Researcher: The target is the cyanophage baseplate Pam3 plug gp18 domain-containing protein from Stephanstirmvirinae.

Target sequence: MSVWYLKSGEDVDVTYTVVLEGNTYDLRLKWIDRDESWQAYIGITGEDPSASFKITNGFDLLRPYKYMDGVPNGSLYAIDLVAIWGRVDYDNFGIDKRYRLVYFDSTETVTL

Starting nanobody, numbered sequentially: EVQLVESGGGLVQAGGSLRLSCVASGITVRNSYLAWYRQPPGNERDWVATIFYELIEYADSVKGRFTVSRDNAKNTLYLQMNSLEPEDTATYYCWDRRNNIWGQGTLVTVSS

Co-folded model of the target and the binder:
Amino acid sequence: MSVWYLKSGEDVDVTYTVVLEGNTYDLRLKWIDRDESWQAYIGITGEDPSASFKITNGFDLLRPYKYMDGVPNGSLYAIDLVAIWGRVDYDNFGIDKRYRLVYFDSTETVTL
Amino acid sequence: EVQLVESGGGLVQAGGSLRLSCVASGITVRNSYLAWYRQPPGNERDWVATIFYELIEYADSVKGRFTVSRDNAKNTLYLQMNSLEPEDTATYYCWDRRNNIWGQGTLVTVSS
Repeated sequence: MSVWYLKSGEDVDVTYTVVLEGNTYDLRLKWIDRDESWQAYIGITGEDPSASFKITNGFDLLRPYKYMDGVPNGSLYAIDLVAIWGRVDYDNFGIDKRYRLVYFDSTETVTL
Repeated sequence: EVQLVESGGGLVQAGGSLRLSCVASGITVRNSYLAWYRQPPGNERDWVATIFYELIEYADSVKGRFTVSRDNAKNTLYLQMNSLEPEDTATYYCWDRRNNIWGQGTLVTVSS
């Protein structure tokens, strides 16, 4: 399996356990009212998060953290399929929503 | 060189169906961000639908009536259009986001 369609946006603060490229990670997705944004925290299950970042569309969210232990080797995107301007917001992020969280393993060439 | 070639347009009565094809070369449809747009006579191009891996989204005006699919072996993108309305009359284009390449378009005319 080379593409993973990740759960997201089910509640204001949920941690998901996911297996990515043979390792088990905790992915916490939390809505931050003050910043009006979703924040992600990722790390090996049972450890403190190794990276945290704001969920935005348009680039690989893991790219800035590739040199950290506990960050998976592939790429992570909030994918926008709609051709109008927008941003990731409280109500539009989730598995069946406008912005969908997708992990591509290190063998995938993502063409965006 | 990237090329996209649409076909399958024609004249159809309201309530009818058509299937459009977009044959791609120079890209692989499996991992490409591809979309259908349409341009009604005298109007600007409107977004119709997007496909990227298993992610598919439709404009509200076509949800439930149009279905996007692809055949990776034939490197071809499809648009199945059902329950056609006169308002669907337009030239239909496929679009490759990465290279910003459009096909030549295929005309669909829906008569009442």

Modeller: Every structure and outcome here is a computed prediction, not a measurement.

Researcher: The binder's Tyr33, in CDR1, hydrogen-bonds to the target's Asp80 backbone and touches Leu81 and Leu112. Tyr53, in CDR2, meets target Val3 and Phe104 and hydrogen-bonds to Glu108. Does phenylalanine in place of Tyr33, with aspartate in place of Tyr53, help or hurt?

Modeller: It is predicted to hurt badly, and no reliable pose emerges. Both hydroxyls go, and aspartate may repel target Glu108, but either swap could be responsible.

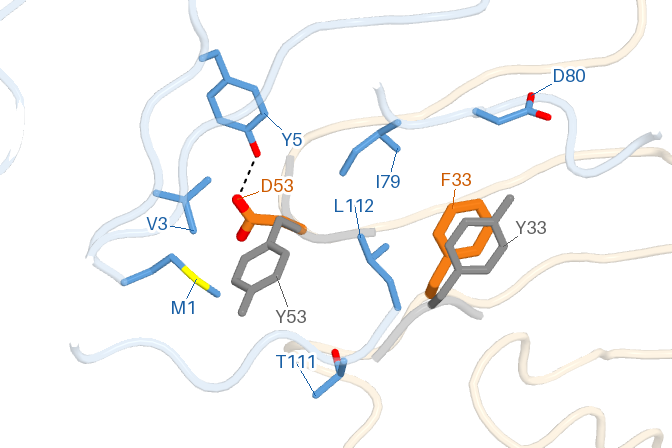
Phenylalanine at 33 and aspartate at 53 near target Val3, Asp80 and Leu112, with old side chains gray, new ones orange and target residues blue. These views use one predicted model apiece and draw its polar contacts as dashes; some don't hold up in repeat predictions, and the text doesn't count them.

Researcher: In CDR2, Phe52 contacts target Ile79, Phe104 and Leu112, while Leu55 contacts Tyr5, Ile79 and Leu81. How does a mutant with glycine in place of Phe52 and glutamine in place of Leu55 bind?

Modeller: Far more weakly than the incumbent, by prediction, with no dependable placement. Stripping a ring and adding a polar group probably leaves this hydrophobic patch poorly covered.

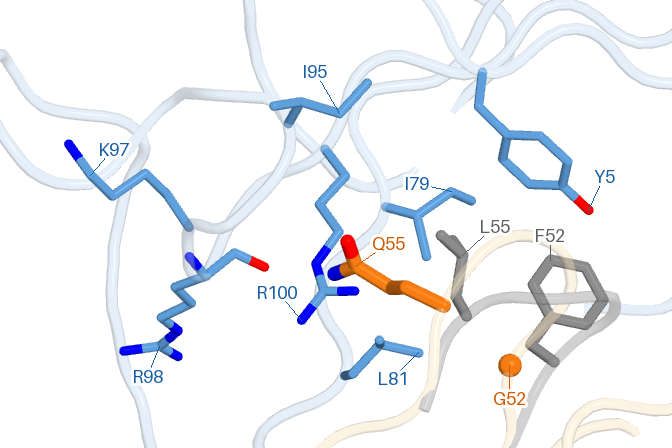
Glycine at 52 and glutamine at 55, laid onto the earlier pose, near target Tyr5, Ile79 and Leu81.

Researcher: Is binding enhanced by tryptophan in place of Tyr33, the partner of target Asp80?

Modeller: No, predicted binding is diminished. Tryptophan still touches target Leu81 and Leu112 but loses the Asp80 hydrogen bond, suggesting that bulk cannot substitute for the hydroxyl.

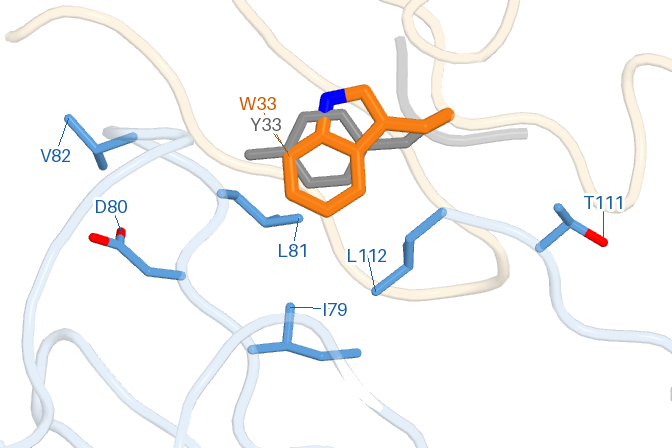
Tryptophan at 33 beside target Asp80, Leu81 and Leu112.

Researcher: Would histidine in place of Tyr53, which spans target Val3, Phe104 and Glu108, make the binder better?

Modeller: Probably not; it looks worse. Histidine keeps target Phe104 and hydrogen-bonds to the Thr109 backbone, but misses Val3 and Glu108. Binder Glu54 also loses its backbone bond to target Tyr5. The smaller ring seems unable to span the site.

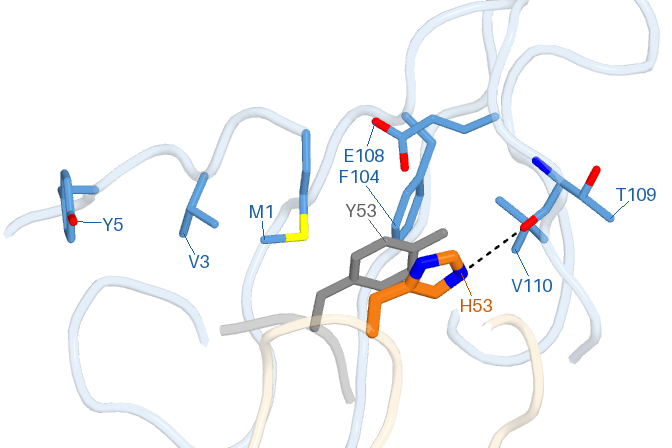
Histidine at 53 near target Val3, Phe104, Glu108 and Thr109.

Researcher: Leu55 lies against target Tyr5, Ile79 and Leu81. Does methionine in place of Leu55 help or hurt?

Modeller: It is predicted to help, and becomes the incumbent. Methionine keeps those contacts and adds target Arg100 and Val102, probably because its long, unbranched chain reaches farther across the strands.

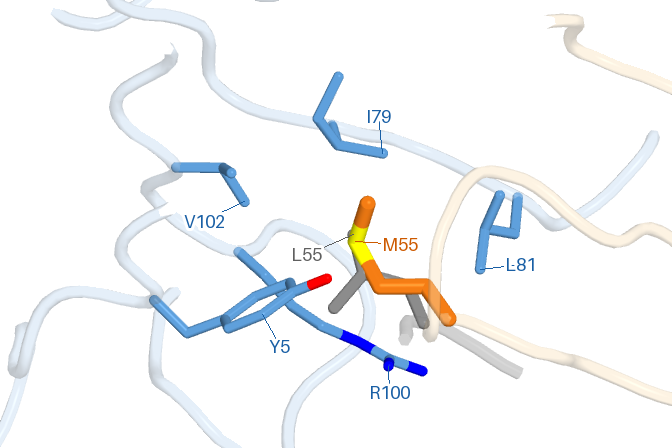
Methionine at 55 among target Tyr5, Ile79, Leu81, Arg100 and Val102.

Researcher: Thr50, in CDR2, touches target Leu81 and hydrogen-bonds to its backbone, next to Tyr33's bond with Asp80. How does methionine in place of Tyr33, with isoleucine in place of Thr50, compare?

Modeller: Modelled binding is weaker. Both still touch target Leu81, but the hydrogen bonds vanish, and framework Trp47 leaves target Val82 and Ala83. This backbone stretch apparently needs polar partners.

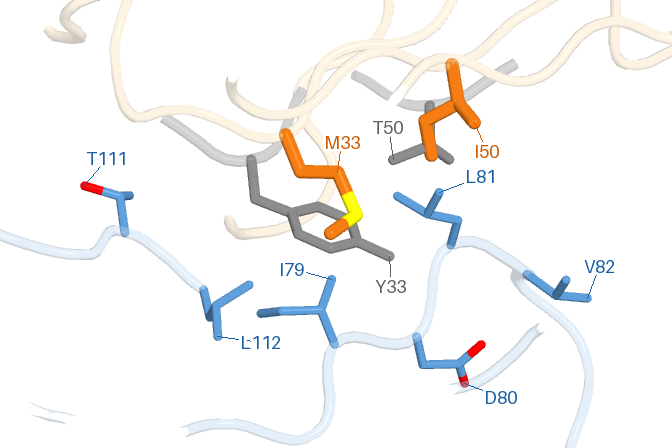
Methionine at 33 and isoleucine at 50 near target Asp80, Leu81 and Val82.

Researcher: Arg97, in CDR3, only grazes target Leu112. Is binding enhanced by tyrosine in place of Arg97, with alanine in place of Tyr33, the Asp80 partner?

Modeller: No, it is predicted to fall sharply. The new tyrosine rests on target Leu112, but alanine merely brushes Thr111. Losing Tyr33's ring and bond plausibly outweighs the gain.

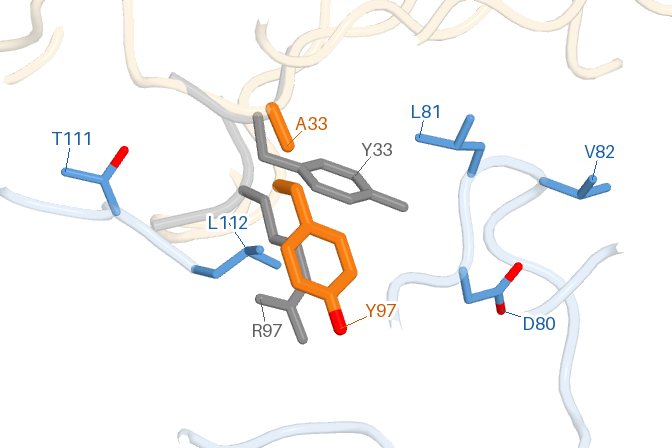
Alanine at 33 and tyrosine at 97 near target Asp80, Thr111 and Leu112.

Researcher: Asn31, in CDR1, hydrogen-bonds to the target's Thr109 backbone, as Thr50 does to Leu81's. Would threonine in place of Asn31 and isoleucine in place of Thr50 improve things?

Modeller: Probably not; it looks far worse. Thr31 bonds through its backbone to target Thr111, and Ile50 touches Leu81, Val82 and Ala83. Both original bonds go, which may matter, though the contacts hardly explain so large a drop.

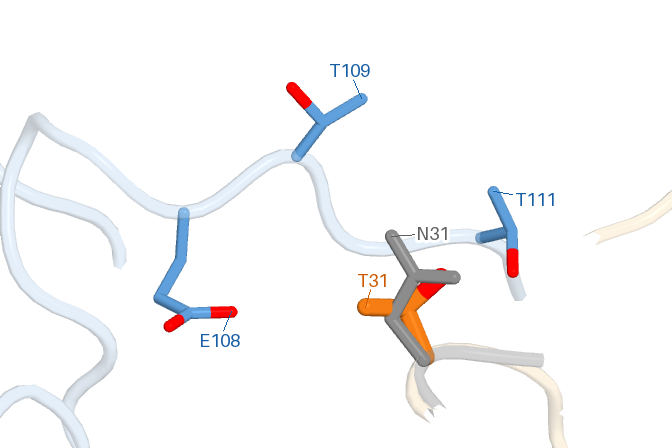
Threonine at 31 near target Glu108, Thr109 and Thr111.

Researcher: Glu57, in CDR2, touches target Leu81 and Val82 and forms a salt bridge with Arg100. Does valine in place of Glu57, with serine in place of Asp80-bonded Tyr33, help or hurt?

Modeller: It hurts in the prediction, and the pose shifts. Valine meets target Leu81 and Asp96, without the salt bridge, while serine only skims Asp80. Serine's hydroxyl probably sits on too short a side chain.

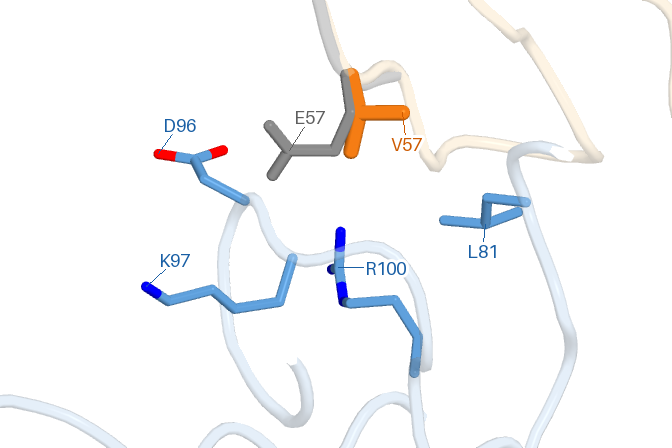
Valine at 57 near target Leu81, Asp96 and Arg100, with the old binder laid onto the new pose.

Researcher: Arg30, in CDR1, forms a salt bridge with target Glu108. Glu54, in CDR2, touches target Tyr5 and bonds to it through the backbone. How does tyrosine in place of Arg30, with methionine in place of Glu54, compare?

Modeller: It is expected to bind more weakly. Methionine preserves the Tyr5 interactions, but Tyr30 finds no steady partner, making the lost salt bridge the likelier cause.

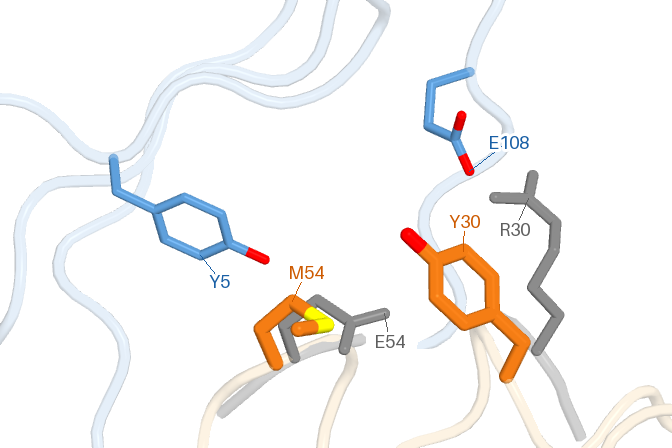
Tyrosine at 30 and methionine at 54 with target Glu108 and Tyr5.

Researcher: Met55 stretches from target Tyr5 to Val102, and the binder's Arg98, in CDR3, touches target Thr111 and Leu112. Is binding enhanced by tryptophan in place of Met55 and phenylalanine in place of Arg98?

Modeller: No, predicted binding is greatly diminished. Tryptophan abandons target Tyr5, Ile79 and Val102, and Phe98 meets Phe104 and Leu112. Binder Arg30 loses its salt bridge too. The bulky rings may unseat the loops.

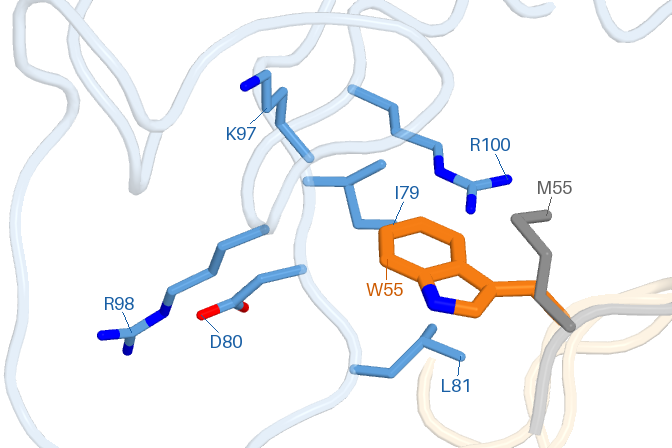
Tryptophan at 55 near target Ile79, Asp80, Leu81 and Arg100, with the old binder laid onto the new pose.

Researcher: Would phenylalanine in place of Tyr33 and isoleucine in place of Tyr53, the partners of target Asp80 and Glu108, make a better binder?

Modeller: Probably not; it looks much worse. Phenylalanine touches target Asp80, Leu81 and Leu112 without hydrogen bonding, and isoleucine scarcely reaches Val3, Tyr5 and Phe104. Nonpolar contact alone seems insufficient.

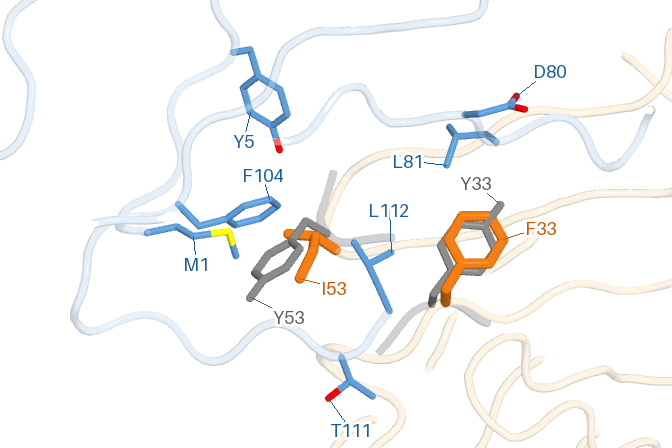
Phenylalanine at 33 and isoleucine at 53 near target Tyr5, Asp80, Leu81 and Phe104.

Researcher: Does methionine in place of Thr50, which bonds to target Leu81, help or hurt by itself?

Modeller: It is predicted to hurt. Methionine touches Leu81 without the hydrogen bond, and binder Tyr33 loses contact with that leucine. A small hydroxyl side chain appears to fit better.

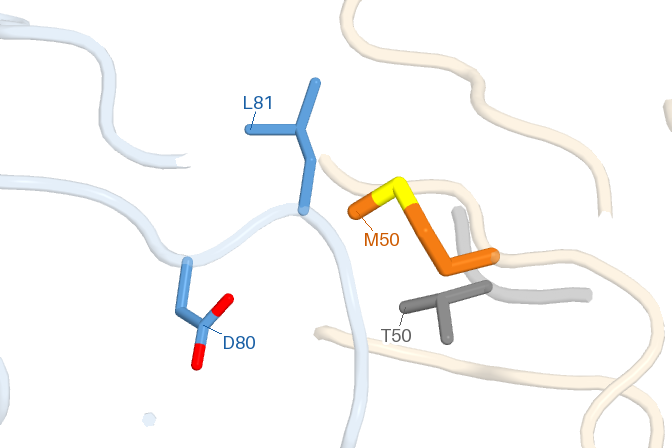
Methionine at 50 beside target Asp80 and Leu81.

Researcher: Phe52 covers target Ile79, Phe104 and Leu112, and Glu57 pairs with target Arg100. How does tyrosine in place of Phe52, with aspartate in place of Glu57, compare?

Modeller: Modelled binding is tighter, so this is the new incumbent. Tyrosine keeps the ring's contacts and adds target Leu81, while aspartate retains the salt bridge. The fit may be snugger, but neither swap can be credited alone.

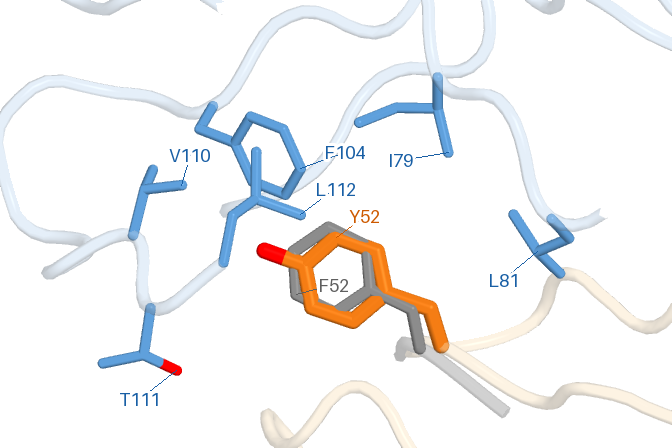
Tyrosine at 52 among target Ile79, Leu81, Phe104 and Leu112.

Researcher: Is binding enhanced by alanine in place of Tyr33 and isoleucine in place of Thr50, which bond to target Asp80 and Leu81?

Modeller: No, it drops steeply in the prediction. Alanine hardly reaches target Leu112, and isoleucine touches Leu81 and Val82. Binder Arg97 takes over bonding to the Asp80 and Leu81 backbone, apparently without compensating, while Tyr52 and Met55 leave target Ile79.

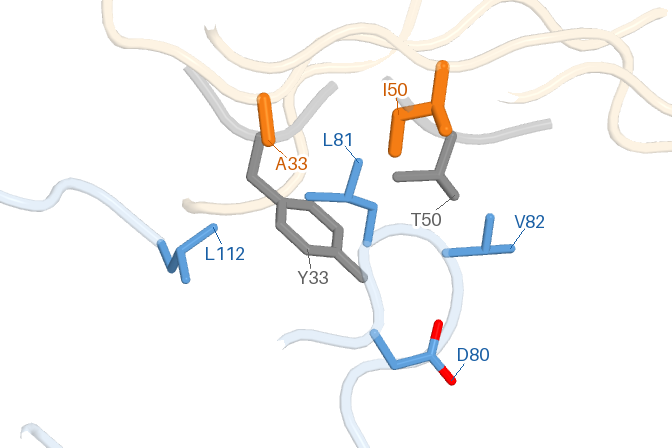
Alanine at 33 and isoleucine at 50 near target Asp80, Leu81, Val82 and Leu112.

Researcher: Met55 touches target Tyr5, Ile79, Leu81, Arg100 and Val102. Would leucine in place of Met55 improve this incumbent?

Modeller: Probably not; it looks far worse. Leucine misses target Val102, and binder Tyr52 and Asp57 lose target Leu81 and Val82, respectively. Methionine's reach probably helps seat its neighbours too.

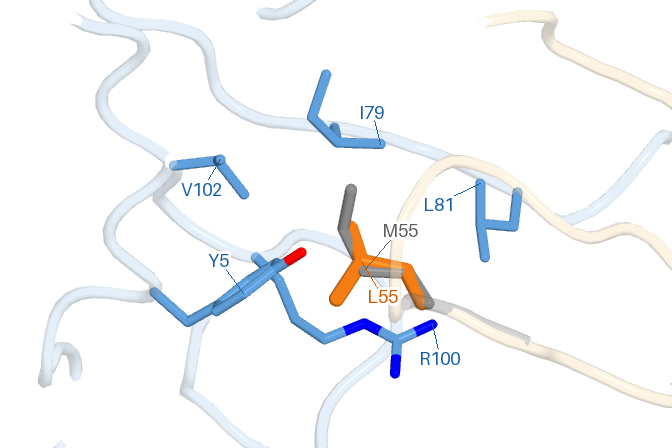
Leucine at 55 near target Tyr5, Ile79, Leu81, Arg100 and Val102.

Researcher: Asp57 touches target Leu81 and Val82 and pairs with Arg100, while binder Arg98 touches target Thr111. Does tyrosine in place of Asp57, with proline in place of Arg98, help or hurt?

Modeller: It is predicted to help, and becomes the incumbent. Tyrosine gives up the salt bridge but keeps target Leu81 and Val82 and adds the target's Lys97 and Arg98. Proline touches target Thr111 and Leu112, and binder Trp95 and Arg97 gain target Ala83. Broader packing or a stiffer CDR3 could explain it.

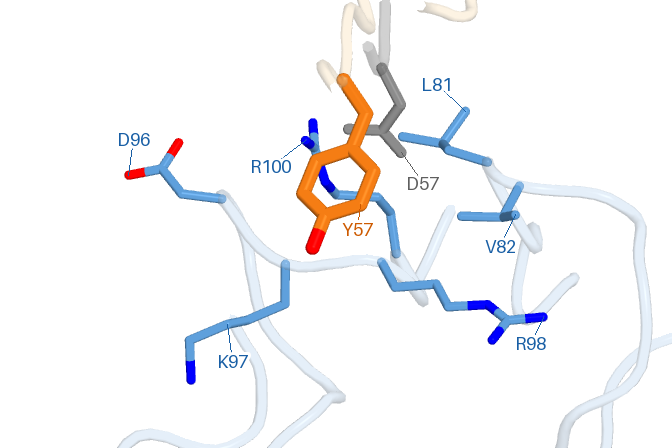
Tyrosine at 57 among target Leu81, Val82, Lys97 and Arg98.

Researcher: Which design is best overall?

Modeller: That one, carrying Tyr52, Met55, Tyr57 and Pro98. It is predicted to bind far better than the start, with a confidently modelled interface.

Final sequence: EVQLVESGGGLVQAGGSLRLSCVASGITVRNSYLAWYRQPPGNERDWVATIYYEMIYYADSVKGRFTVSRDNAKNTLYLQMNSLEPEDTATYYCWDRPNNIWGQGTLVTVSS

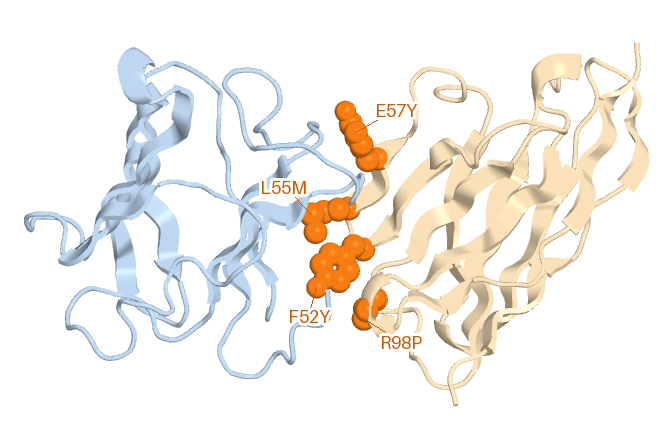
The final complex, with the target pale blue, the binder pale orange and side chains that differ from the start as orange spheres.

Researcher: What does this target want from a binder?

Modeller: The predictions favor hydrophobic cover for target Ile79, Leu81, Val102 and Phe104, together with hydrogen bonds to the backbone around Asp80 and Leu81. On the binder, that means Tyr33 and Thr50 for those bonds, an aromatic ring at 52 and flexible methionine at 55. Tyr53, and probably Arg30, serve target Glu108. Tyr57 and Pro98 are favored as a pair, so the salt bridge to target Arg100 looks dispensable.

The predictions argue against replacing Tyr33, trading Thr50 for a larger nonpolar residue, shrinking Tyr53 or putting leucine back at 55. Much of the Tyr33 evidence comes from paired swaps, but every replacement tried there comes out worse.